User: The target is adenylyl-sulfate kinase from Candidatus Marsarchaeota.

Target sequence: MSERKLLVLFIGPPASGKSTVGEIVARLIQNPSNTLFIQSDTIRRMIAKPIYTKRESRAVYTAMRVLCAHFLKRGYSVFVDATFPKRIQREPFKALAKRFDALFFAFWFKCSLDTVLKRNAQRSGWRVVPSDKLIRMYAAFEEEEGLYMVDTERLSAEDAARYILQTINSIKVSQEALGESG

Starting minibinder: DFDFEEFFEENEDFIKELFDKYGIKDTKKAMDILYYMFVLLVIVWYEAEERGEDIEDVRERYREMLREFFERLAKNGKDHASFVMKFVEEFLDQ

Backbone model:
Amino acid sequence: MSERKLLVLFIGPPASGKSTVGEIVARLIQNPSNTLFIQSDTIRRMIAKPIYTKRESRAVYTAMRVLCAHFLKRGYSVFVDATFPKRIQREPFKALAKRFDALFFAFWFKCSLDTVLKRNAQRSGWRVVPSDKLIRMYAAFEEEEGLYMVDTERLSAEDAARYILQTINSIKVSQEALGESG
Amino acid sequence: DFDFEEFFEENEDFIKELFDKYGIKDTKKAMDILYYMFVLLVIVWYEAEERGEDIEDVRERYREMLREFFERLAKNGKDHASFVMKFVEEFLDQ
């Protein structure tokens, strides 16, 4: 009996802790060798020096969508780490989860603007997002139904990862229980 | 518009020849390499879109980039993530 694939979005502004937590989750998930972890920052660096233009972001989200589709088709679970501020950016991934029969989760890494600005200022090199861009990214965030909040201001990275793993496991158990009758 | 999966499938035999030539057999290593090959495809497509290049130009440039990538990967032999970042930077700097 094969385990259902996952498509998991880690959503939040730069420096919200999502990459740190996501790496822990990716390492501890039940099938780490069959899970792809896609990070927008890594792809953005590969395409161009990060200046966060709309054109640059279009290319990054296209790359993430293409990678996601390809590996879901091949039976992999996929975790995607990106800002995802707009609903329109999330919708193609929800559609991919349906298309390839993957269980979908979106975790919103909630953190105050002040904390995000502080953490961002402590980053190094090209990873530092210009403050005006970061503020605009933060302000652009669109809430929607179904996001699981992760409070990285209060939770340690380990506790946040544990919450995510427990949430995923709880839903998987519920889905398996519904499918057992027959 | 651009069908990345169809394009990738059209290049499957070429890609298999590269995997065979460089002895890529480990499933985890193969997965890492496939990930970067798709990133490289998006890079080529992104550049081609800027120039108004057609699909044949995209195919030619992609295959050239893949040959170089595999040659350098074989010489490196170890840390794929660090190697890929350096390769992309060098290739795009012209």

Reply: Every structure and outcome here comes from computational prediction, not from experiment.

User: What does F38M+V39H+Y46F do, in the binder's second helix?

Reply: The starting design has no reliable placement on the target, so the old residues have no assignable contacts. Predicted binding is reduced. The candidate cannot be placed reliably either, and the start remains the running best.

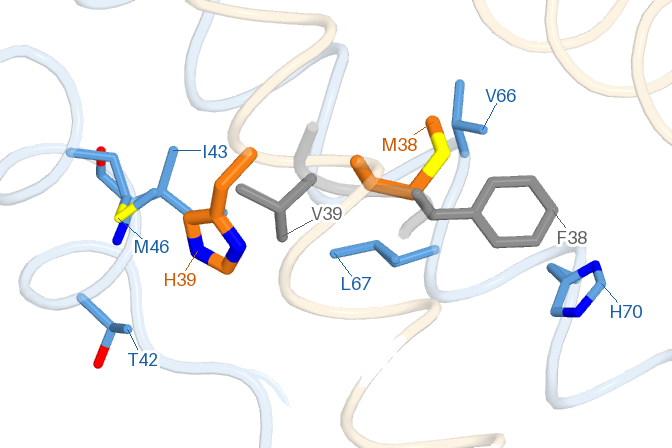
V39H and F38M near target Ile43, Met46, Val66 and His70, with old side chains gray, new ones orange and target residues blue. Throughout, dashed lines are the polar contacts of just the one model drawn; the discussion ignores those that don't recur across predictions.

User: And Y35I+V39M, in the same helix?

Reply: The original partners are again unknown. The pair is computed to be unfavorable. Both new side chains are hydrophobic, but no dependable binding mode emerges.

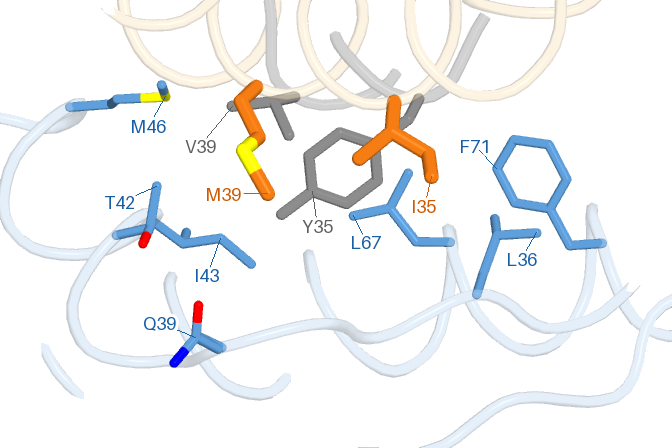
V39M and Y35I with target Leu36, Ile43, Met46 and Leu67.

User: What about E5Y+F38M?

Reply: This replaces a first-helix acid and a second-helix aromatic, neither with known partners. Predicted affinity decreases. The placement stays uncertain, so contacts offer no explanation.

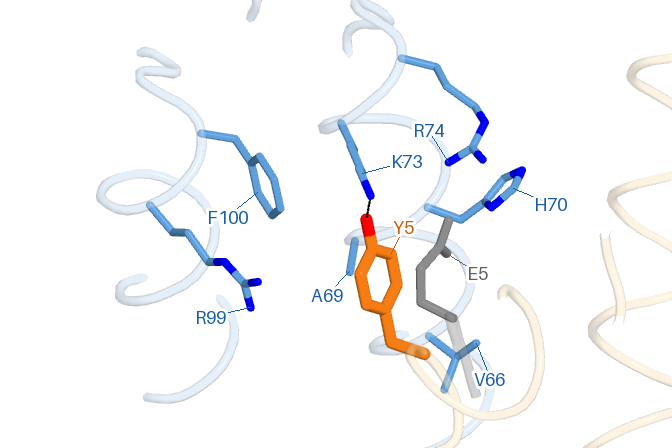
E5Y with target His70, Lys73 and Arg74.

User: How does F8I+L34F+Y35F fare?

Reply: These swaps remove a ring from the first helix, and add a ring and drop a hydroxyl in the second, all at sites without established contacts. They are predicted to destabilize the complex, whose arrangement is still unresolved.

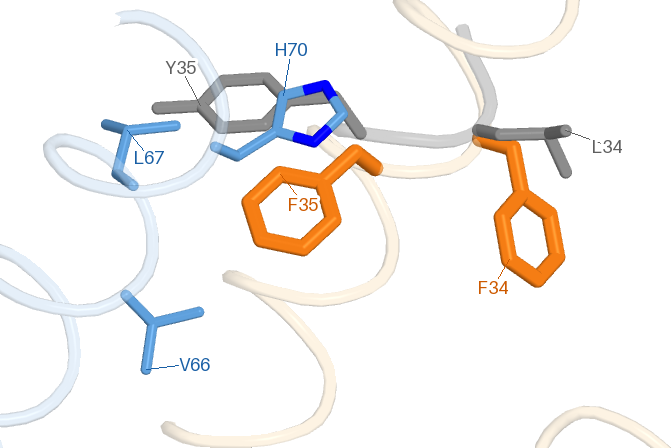
Y35F and L34F near target Val66, Leu67 and His70, with the old binder laid onto the new pose.

User: What happens with E9L+E49M?

Reply: A glutamate in each of the first two helices, neither with a defined partner, becomes hydrophobic. Predicted binding is reduced, and the extra nonpolar surface finds no clear site.

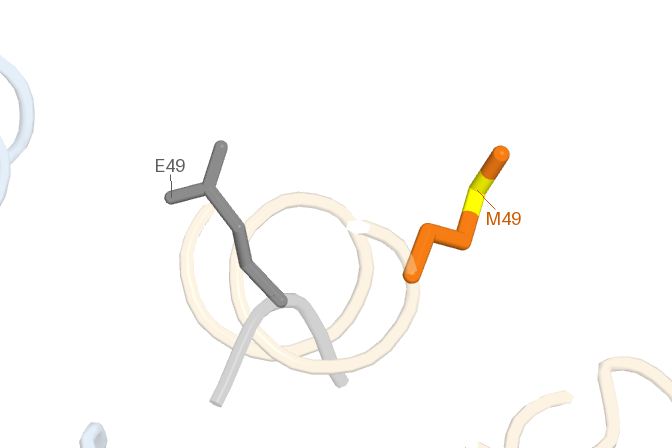
E49M, with the old binder overlaid on the new pose and no target residue close enough to draw.

User: And F4H+E9L?

Reply: Both sit in the first helix, where the original contacts are undetermined. The combination is computed to be unfavorable, and the model is too uncertain to say why.

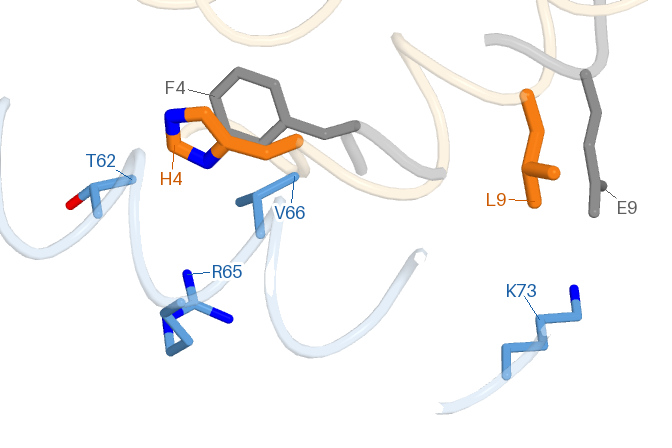
F4H and E9L with target Thr62, Arg65, Val66 and Lys73.

User: What does E5D+E50L give?

Reply: It shortens an acid in the first helix and removes one from the second, again without known partners. Predicted affinity decreases, with no trustworthy contacts to interpret.

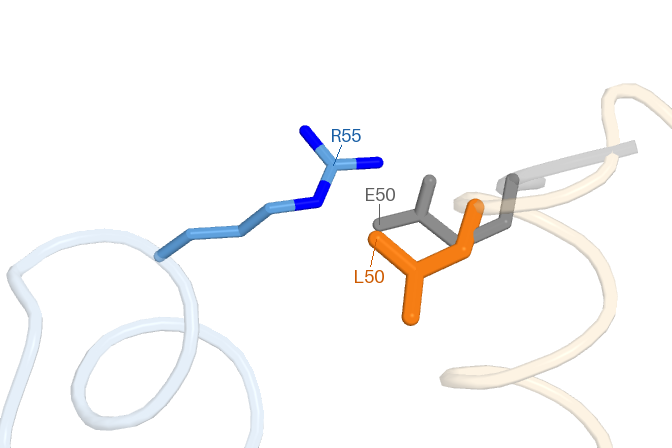
E50L beside target Arg55.

User: How about W45L+E49W?

Reply: This effectively moves a tryptophan one turn along the second helix, between sites with no assigned contacts. It is predicted to destabilize the complex. The placement remains doubtful, and the start is still the running best.

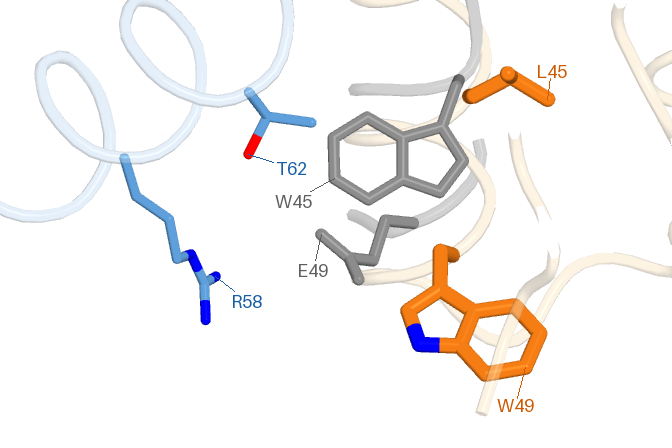
E49W and W45L near target Arg58 and Thr62.

User: What about M31L+F38L+I43F?

Reply: All three are second-helix hydrophobic residues with undefined partners. Predicted binding is greatly improved, and this candidate becomes the running best.

The binder now has a well-defined position. Its Leu31 rests against target Phe71 and Tyr76, its Leu38 against target Val66, Leu67 and His70, and its Phe43 against target Ile47. These shapes probably suit a largely nonpolar patch, though no single swap can be credited.

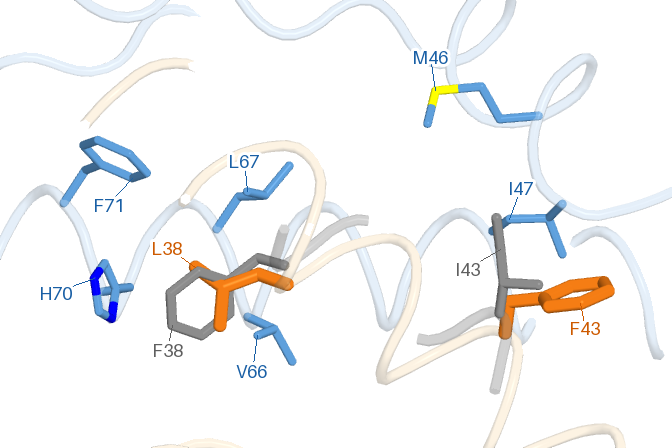
I43F and F38L with target Ile47, Val66, Leu67 and His70.

User: From there, what does L38F+V84L do?

Reply: Binder Leu38 lies against target Val66, Leu67 and His70, while binder Val84, in the fourth helix, grazes target Met46. Predicted affinity decreases sharply.

Neither replacement holds a steady contact, and the binder shifts. Its Glu5 loses a salt bridge to target Arg74, and its Leu31 and Tyr35 lose target Tyr76 and Leu36, respectively. The ring at 38 may be too bulky, which would fit the starting design's uncertain placement, but Leu84 could also contribute.

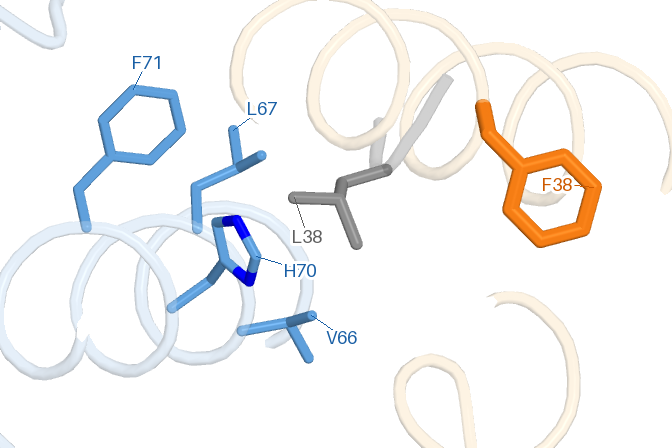
L38F with target Val66, Leu67, His70 and Phe71.

User: And L34T+F69Y?

Reply: Neither binder Leu34, in the second helix, nor binder Phe69, in the third, touches the target consistently. The pair is computed to be favorable and joins the running best.

Binder Thr34 just brushes target His70 and Phe71, while binder Tyr69 makes no steady contact. A smaller residue at 34 may let the helix settle, but such light contact does not really explain the gain.

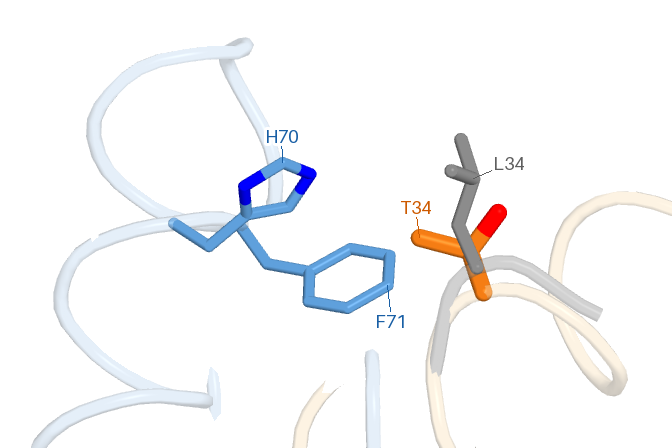
L34T beside target His70 and Phe71.

User: What comes of Y35F+V39L+Y62E?

Reply: Binder Tyr35 leans on target Leu36 and Leu67, and binder Val39 on target Ile43, Met46 and Leu67. Binder Tyr62, in the third helix, has no steady target partner. The swaps are predicted to destabilize the complex strongly, so they are dropped.

Phe35 adds target Ile38, Leu39 loses target Leu67, and Glu62 still has no partner. The binder shifts, separating its Glu5, Glu9 and Leu38 from target His70, Arg74 and Val66, respectively. The longer Leu39 may displace the helix, or the buried-style ring at 62 may be needed for the binder's own fold; the effects cannot be separated.

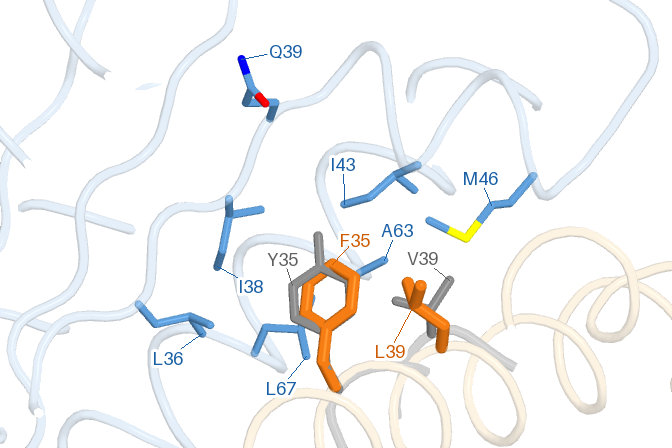
Y35F and V39L with target Leu36, Ile38, Ile43, Met46 and Leu67.

User: What about F2L+V42Y?

Reply: Binder Phe2, in the opening loop, has no lasting target contact. Binder Val42, in the second helix, nestles against target Thr62, Ala63 and Val66. Predicted binding is greatly reduced.

The binder adopts a different pose, with its Tyr42 making no steady contact and its Leu2 skimming target Thr62 and Val66. Tyrosine probably cannot fit the space that valine fills.

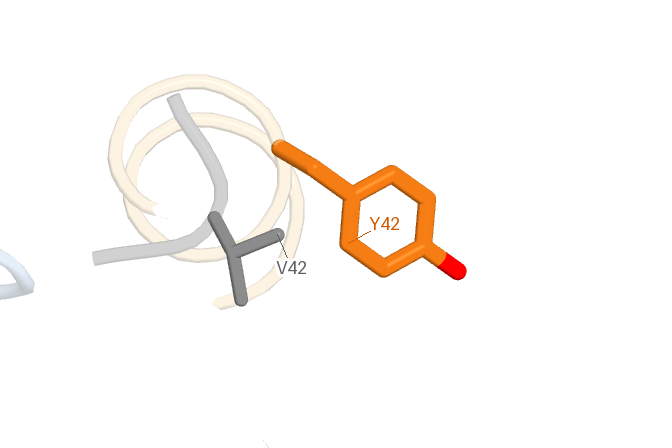
V42Y, with the old binder superimposed on the new pose and no target residue near enough to draw.

User: And V42Y+M65K?

Reply: Binder Val42 has those same partners, and binder Met65, in the third helix, has no steady one. This candidate is computed to be strongly unfavorable.

The pose changes again, and neither new residue engages the target. Two large losses sharing V42Y point toward crowding at 42, although that swap is never tested alone.

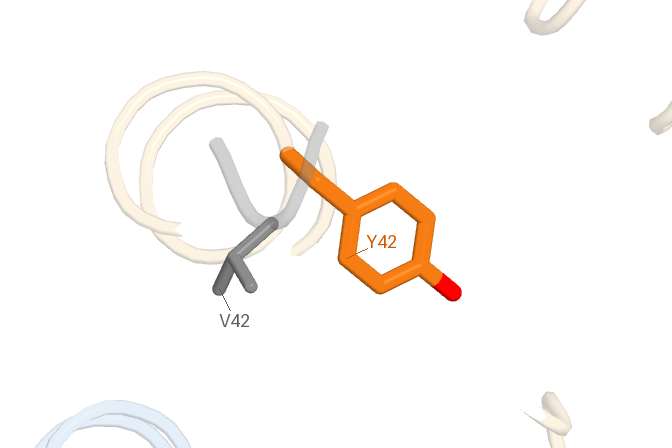
V42Y, with the old binder laid over the new pose and no target residue in drawing range.

User: What does E5V+E9K+M85Y do?

Reply: Binder Glu5 lies against target His70, hydrogen-bonds to it and forms a salt bridge with target Arg74. Binder Glu9 pairs with target Lys73 and Arg74, and binder Met85, in the fourth helix, touches target Arg45 and Met46. Predicted affinity decreases, so the running best stands.

Val5 keeps only nonpolar contact with target His70, Lys9 has no steady partner, and Tyr85 retains just target Arg45. Losing the salt bridges and putting a positive charge near a basic patch probably both hurt, though the lost Met46 contact may matter too.

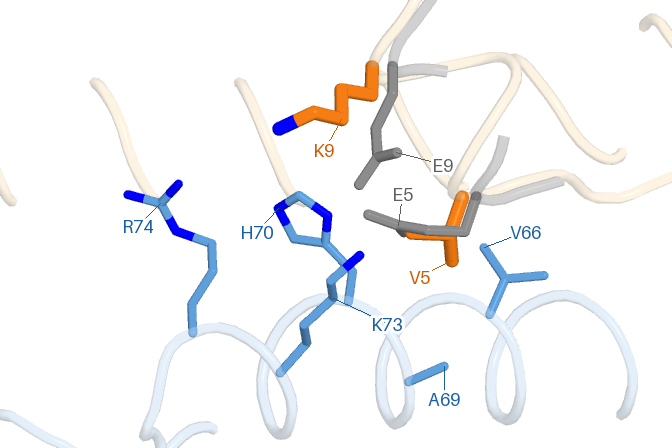
E5V and E9K with target His70, Lys73 and Arg74.

User: Which design is best overall?

Reply: The one carrying M31L+L34T+F38L+I43F+F69Y, whose predicted binding is greatly improved over the start and whose interface is confidently modelled.

Final sequence: DFDFEEFFEENEDFIKELFDKYGIKDTKKALDITYYMLVLLVFVWYEAEERGEDIEDVRERYREMLREYFERLAKNGKDHASFVMKFVEEFLDQ

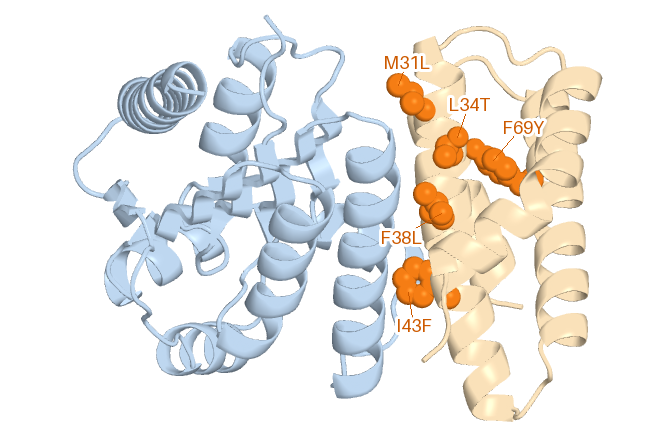
The whole final complex, with the target pale blue, the binder pale orange and side chains that differ from the start as orange spheres.

User: What does this target want from a binder?

Reply: The predictions favor a closely fitting hydrophobic helix laid across target Ile43, Met46, Ile47, Ala63, Val66, Leu67 and Phe71. Compact aliphatic side chains suit its middle: binder Leu38, Val39 and Val42. Binder Leu31, Tyr35, Tyr36 and Phe43 extend that surface, and Tyr46 hydrogen-bonds to target Thr62. On the flanks, binder Phe4 and Phe8 cover target Val66 and His70, respectively, while binder Met85 and Val88 cover target Met46.

Around the edge, the predictions favor acids: binder Glu5, Glu9 and Glu12 facing the patch of target Lys73 and Arg74, and binder Glu50 facing target Arg55. They argue against aromatic rings at binder positions 38 and 42, larger residues at 39, and removing or reversing the charges at 5 and 9, with the caveat that each of these swaps comes bundled with others.